An arginine on a helical stretch of the target sits in the middle of the binding site, where the starting nanobody (VHH) meets it with a glutamine, a leucine and an aspartate. The target is an IS630 transposase-related protein from Akkermansia, possibly a single domain of it. All structures and binding outcomes here are computed predictions, not measurements.

Target sequence: MTPQEFIDYLAETHNIKPSQAILKAAELLAVTKWLVYRWLNGEKNPHPGKLKHMQKIIECDALEKRVKELEEKLNQQ

Starting nanobody: QVQLQESGGGLVQAGGSLRLSCAASGSTDLILQMGWYRQAPGKQREFVAISIPGRLLYAGSVKGRFTISRDNAKNTVYLQMNSLEPEDTAVYYCNVLRFSKDYWGQGTQVTVSA

A model of the two together, with the target as the first chain:
Amino acid sequence: MTPQEFIDYLAETHNIKPSQAILKAAELLAVTKWLVYRWLNGEKNPHPGKLKHMQKIIECDALEKRVKELEEKLNQQ
Amino acid sequence: QVQLQESGGGLVQAGGSLRLSCAASGSTDLILQMGWYRQAPGKQREFVAISIPGRLLYAGSVKGRFTISRDNAKNTVYLQMNSLEPEDTAVYYCNVLRFSKDYWGQGTQVTVSA
């Protein structure tokens, strides 16, 4: 997964502008927004540990959504 | 990216038992959810059971009869099906959720005769 793919994910998932998604990414990953911009413009590559952190954020979000959907269906029966 | 191999399906009389297995291979790191769905002829695929960290969820129609379990070291999920009824007849699909994408096995047929 690339930093641009992660920013696109955050923008879509939270219904926010790309600039706000960059700020959210910086907060979630505990880095500066300037480092995120450097990743996006190709001046620097993320550490493998940061790439893995991006992946885990997406996976945990997807799991939480799936559980919520299934629990809602079960409660409506 | 993720390949799923199911086994353990077959023909069984009502009241009987079967155990399904599904091994995941490929890009299997960070797989938090593994589970089972089923599809009977002419019906939509329906939820059966999922295993996630700290919890198991079951469809109401199988609760108390089916038990999901998981061996994380082998990336394998199991479905123990007891007290089988003809209404359990379906193709059973293994499911993994990874990076907001569902992965499915090819399915294994379970047929419960009266």

Numbering runs sequentially along each chain and follows no antibody scheme. Each round is compared with the incumbent, the best design so far.

Round 1 swaps L to S at position 30, in the binder's CDR1. Predicted affinity is essentially unchanged, so the starting design stays. Leucine rests against target K52, whereas serine hydrogen-bonds to target Q55. That gain may be offset elsewhere, as binder Q33 leaves target L63 and binder F99 loses its backbone hydrogen bond to target E59.

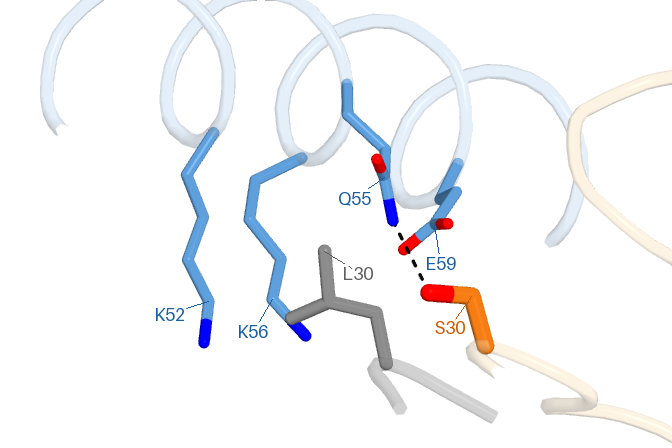
L to S at position 30, with the old side chain gray, the new one orange, and target K52, Q55, K56 and E59 blue. Throughout, dashed lines are the polar contacts of just the one model drawn; the discussion ignores those that don't recur across predictions.

Round 2 pairs L to I at position 30 with F to L at position 99, in CDR3. The result is a better predicted binder and becomes the incumbent. Position 30 moves from target K52 to Q55. Binder L99 keeps the phenylalanine's contact with target Q55 and backbone bond to E59, and also reaches target I58. The added nonpolar contact may help, though neither swap is tested alone.

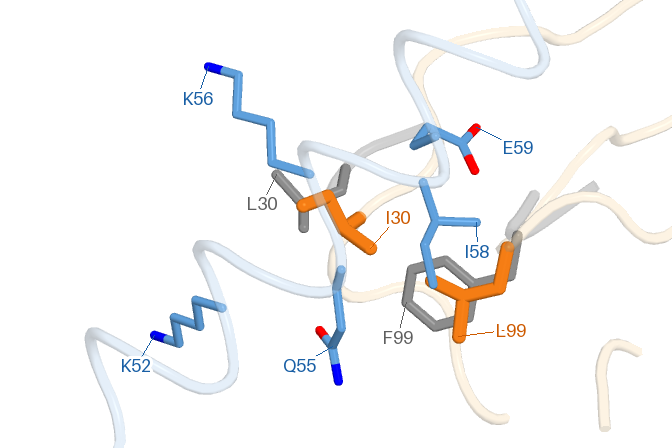
L to I at position 30 and F to L at position 99, near target K52, Q55, I58 and E59.

Round 3 tries S to W at position 100, in CDR3. Predicted affinity increases greatly, and the swap is kept. Serine only grazes the target, while tryptophan lies against target D8, Y9, E12 and I58 and hydrogen-bonds to E12. The indole probably fills space between helical segments while offering its NH to the carboxylate. Binder I30, Q33 and P53 also gain contacts, although L97 and L99 give some up.

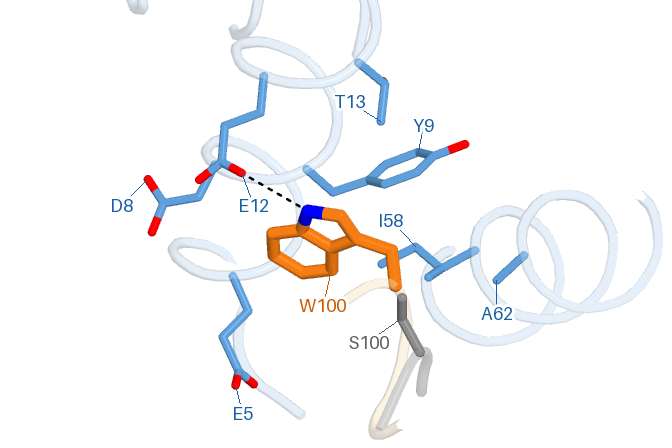
S to W at position 100, among target D8, Y9, E12 and I58.

Round 4 combines L to K at position 32, in CDR1, with K to R at position 101 and D to Q at position 102, in CDR3. The modelled interaction gets much weaker, and the incumbent stands. Binder K32 retains the leucine's contact with target E59 but not L63. Binder R101 preserves the salt bridge to target E12, while neutral Q102 forfeits the one to target R66. Either loss could contribute.

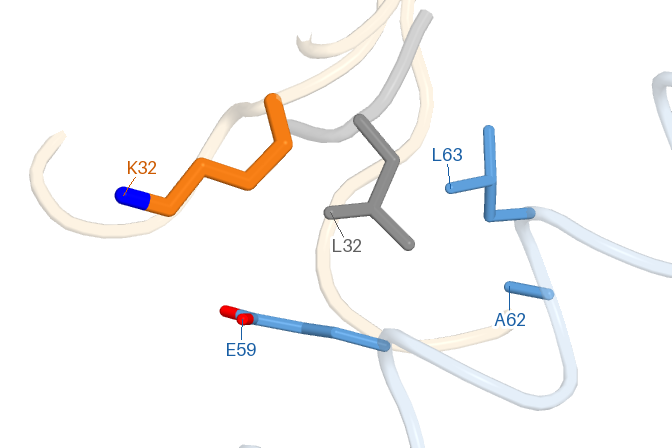
L to K at position 32, beside target E59, A62 and L63.

In round 5, the swap is I to F at position 30. It is predicted to diminish binding sharply and is dropped. Both side chains touch target M1 and Q55, but phenylalanine loses target E59. A rigid ring may fit this spot less well than a compact side chain, though the contact change is small for so large an effect.

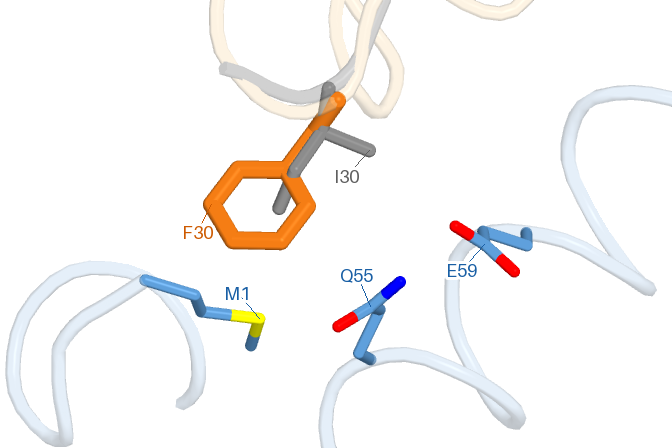
I to F at position 30, with target M1, Q55 and E59.

Round 6 makes two CDR3 swaps, N to Y at position 95 and W to Y at position 100. This is a far poorer predicted binder and is set aside. In the incumbent, N95 just brushes target R66, and W100 is lodged against target Y9, E12 and their neighbours. The variant cannot be placed reliably on the target, so its contacts offer no explanation.

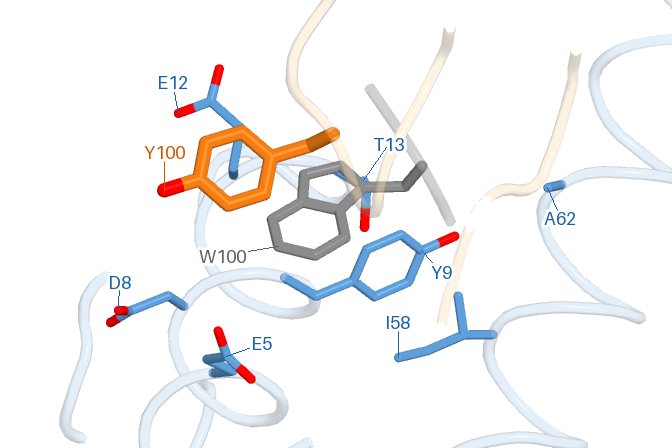
W to Y at position 100, shown with target D8, Y9, E12 and I58.

Round 7 turns to CDR2, with A to W at position 59. The modelled interaction gets stronger, giving a new incumbent. Alanine hardly reaches target L74, but tryptophan rests on target K73 and Q77. Its broad ring plausibly covers the methylene groups of these polar side chains, extending the interface to the target's C-terminus.

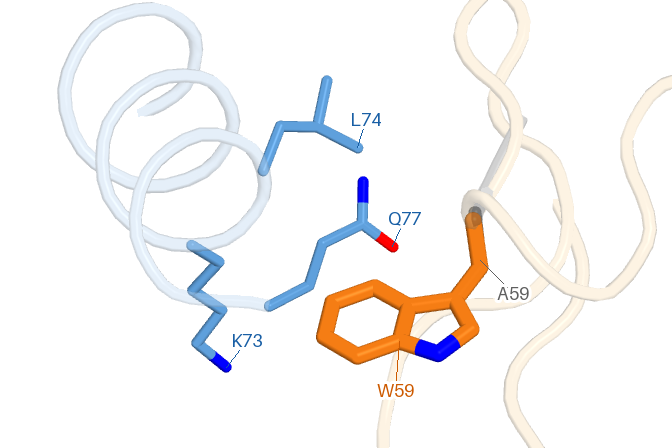
A to W at position 59, next to target K73, L74 and Q77.

Round 8 joins I to F at position 30 with W to R at position 100. Predicted affinity decreases steeply, and neither swap is kept. Binder F30 touches target K52 and Q55, giving up M1 and E59. Binder R100 holds on to target Y9 and I58 but loses the tryptophan's contacts with E5, D8 and E12. Phenylalanine was already costly alone, so this round cannot establish the arginine's share.

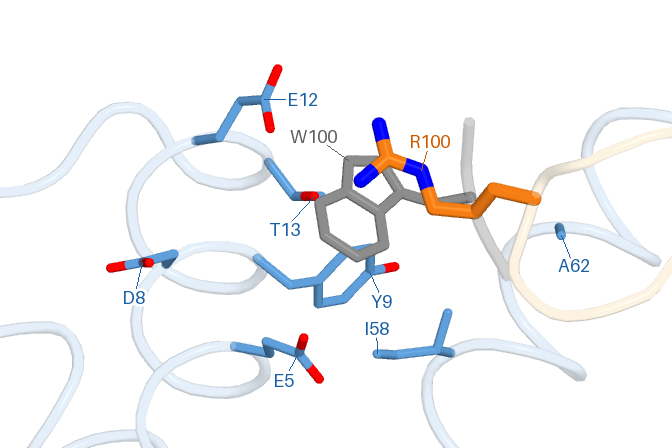
W to R at position 100, with target E5, D8, Y9, E12 and I58.

Round 9 tests W to R at position 100 by itself. The variant is a much poorer predicted binder, so tryptophan stays. Arginine touches target Y9 and I58 and here forms a salt bridge with E12, yet the packing against target E5, D8 and E12 is gone. Complementary charge apparently cannot replace a broad ring, even on this acidic patch.

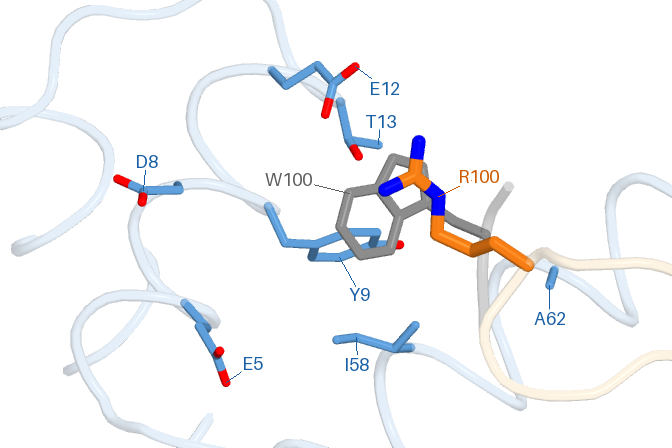
W to R at position 100, near target Y9, E12 and I58.

Round 10 swaps L to G at position 97, in CDR3. The modelled interaction becomes far weaker, and leucine is retained. Leucine leans on target R66, whereas glycine makes no lasting contact, and binder F47 also comes away from target K73 and L74. Removing the side chain probably uncovers the arginine's aliphatic stem and may loosen the loop.

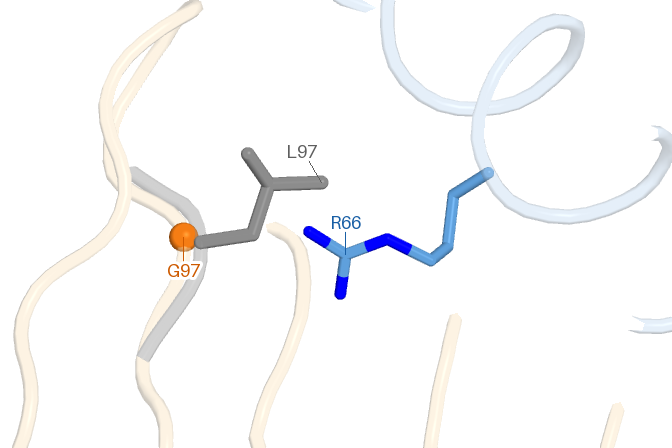
L to G at position 97, beside target R66.

Round 11 brings K to Y at position 101. Predicted affinity decreases greatly, leaving the incumbent in place. The lysine's salt bridge with target E12 becomes a hydrogen bond from tyrosine. This suggests that positive charge matters here and that a neutral donor is a poor substitute.

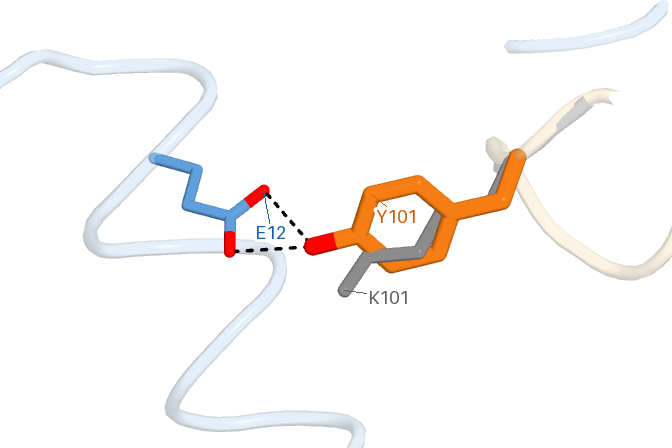
K to Y at position 101, beside target E12.

Round 12 couples W to A at position 59 with W to R at position 100. Together they are predicted to diminish binding severely, and both are discarded. Alanine gives up target K73 and Q77, and arginine keeps only target Y9 and I58. The binder also shifts on the target, with its I30 leaving target Q55 and E59. The result agrees with the single swaps at both positions.

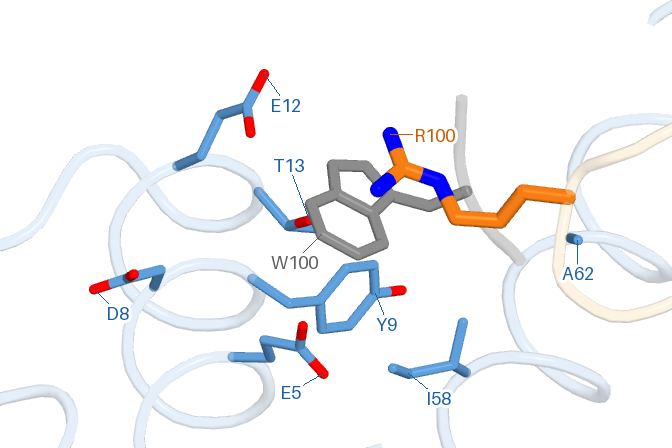
W to R at position 100, among target D8, Y9, E12 and I58.

Round 13 introduces I to S at position 30, plus I to V at position 50 and I to L at position 52 in CDR2. The set is predicted to boost binding and is carried forward. Serine loses target M1 but stays against Q55 and E59 and now hydrogen-bonds to both, a natural match for these polar groups. Binder V50 largely withdraws from target L70, and binder L52 maintains the contact with target L63. The new bonds may help, but serine made no clear difference in round 1, and no swap is isolated here.

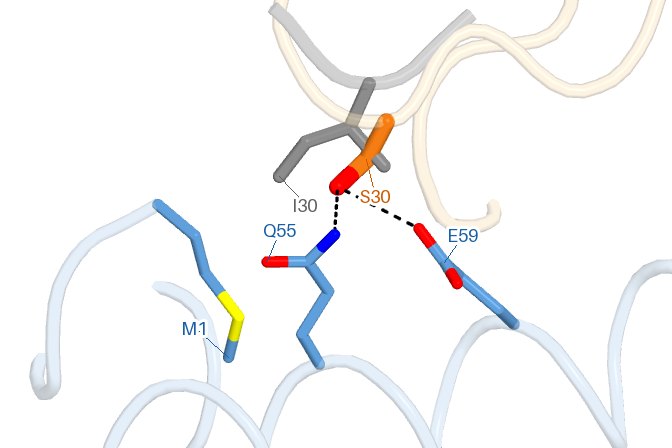
I to S at position 30, with target M1, Q55 and E59.

Round 14 applies L to I at position 32 and W to L at position 100. A far poorer predicted binder results, and the incumbent holds. Binder I32 keeps target E59 and adds L63. Binder L100 touches target Y9, I58 and A62 but misses E5, D8 and E12, and its side chain cannot donate a hydrogen bond. Losing the indole seems the likelier cause, though the swaps are not separated.

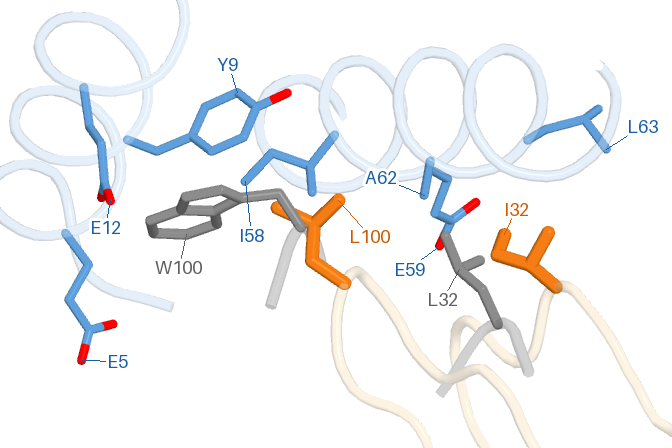
L to I at position 32 and W to L at position 100, near target Y9, E12, I58, E59 and L63.

Round 15 groups S to H at position 30, W to L at position 59 and L to V at position 99. The modelled interaction gets much weaker, and none is adopted. Histidine still bonds to target E59 but loses Q55, leucine leaves target K73 and only skims Q77, and valine keeps target I58 without M1. The salt bridge from binder R98 to target E5 also disappears, so the cost may be spread across the interface.

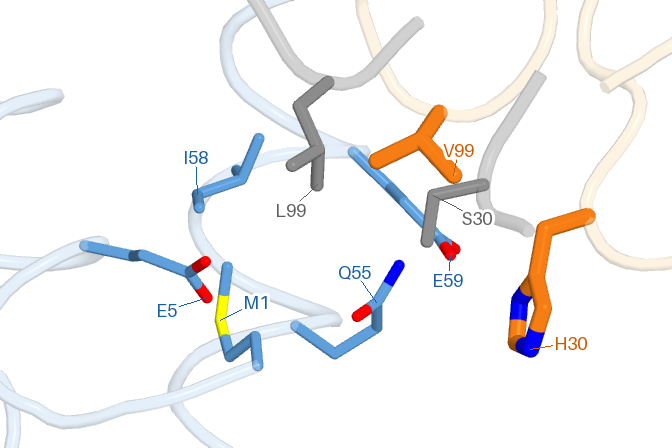
S to H at position 30 and L to V at position 99, with target M1, Q55, I58 and E59.

Round 16 swaps L to V at position 32 and L to P at position 97. Predicted affinity decreases sharply, and both leucines stay. In the incumbent they rest on target E59 and R66, respectively. Proline might distort CDR3, but the variant's placement is too uncertain for its contacts to be read.

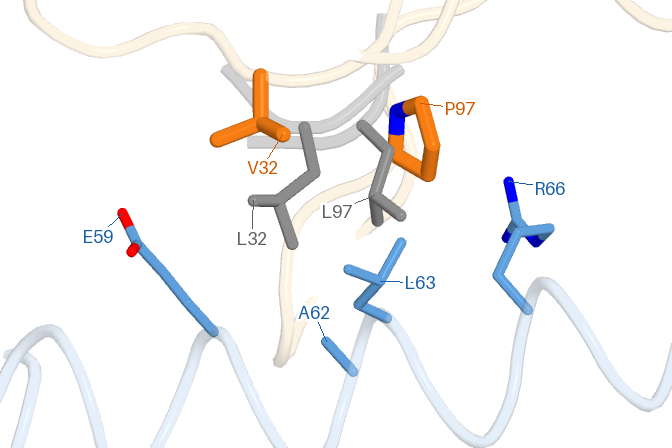
L to V at position 32 and L to P at position 97, overlaid on the incumbent's pose beside target E59, A62, L63 and R66.

The best design overall comes from round 13 and is a far better predicted binder than the start. It carries S30, V50, L52, W59, L99 and W100.

Final nanobody: QVQLQESGGGLVQAGGSLRLSCAASGSTDSILQMGWYRQAPGKQREFVAVSLPGRLLYWGSVKGRFTISRDNAKNTVYLQMNSLEPEDTAVYYCNVLRLWKDYWGQGTQVTVSA

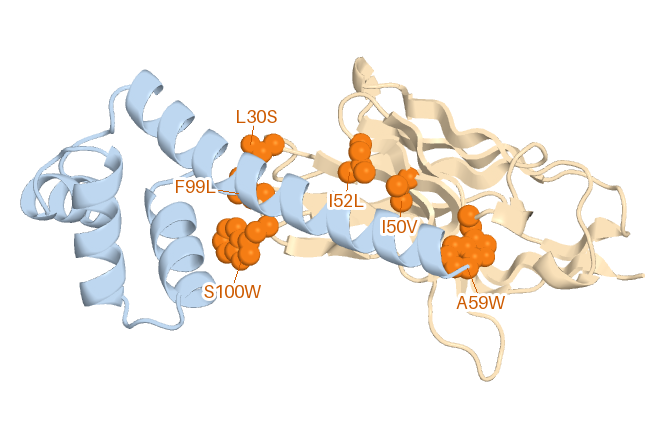
The whole final complex, with the target pale blue, the binder pale orange, and side chains that differ from the start as orange spheres.

The predictions favor, above all, a tryptophan at binder position 100, spanning target Y9, I58 and the nearby acidic residues and hydrogen-bonding to E12. Around it they favor a positive charge at binder 101 for target E12 and a leucine at binder 97 against target R66. A second tryptophan, at binder 59, covers target K73 and Q77. With less certainty, because the evidence comes from combined swaps, they favor an aspartate at binder 102 for target R66, leucines at binder 32 and 99, and a small hydrogen-bonding residue at binder 30 for target Q55 and E59. They argue against phenylalanine at 30, glycine at 97, giving up the salt bridges of CDR3, and replacing W100 with a side chain that offers only charge or only nonpolar packing.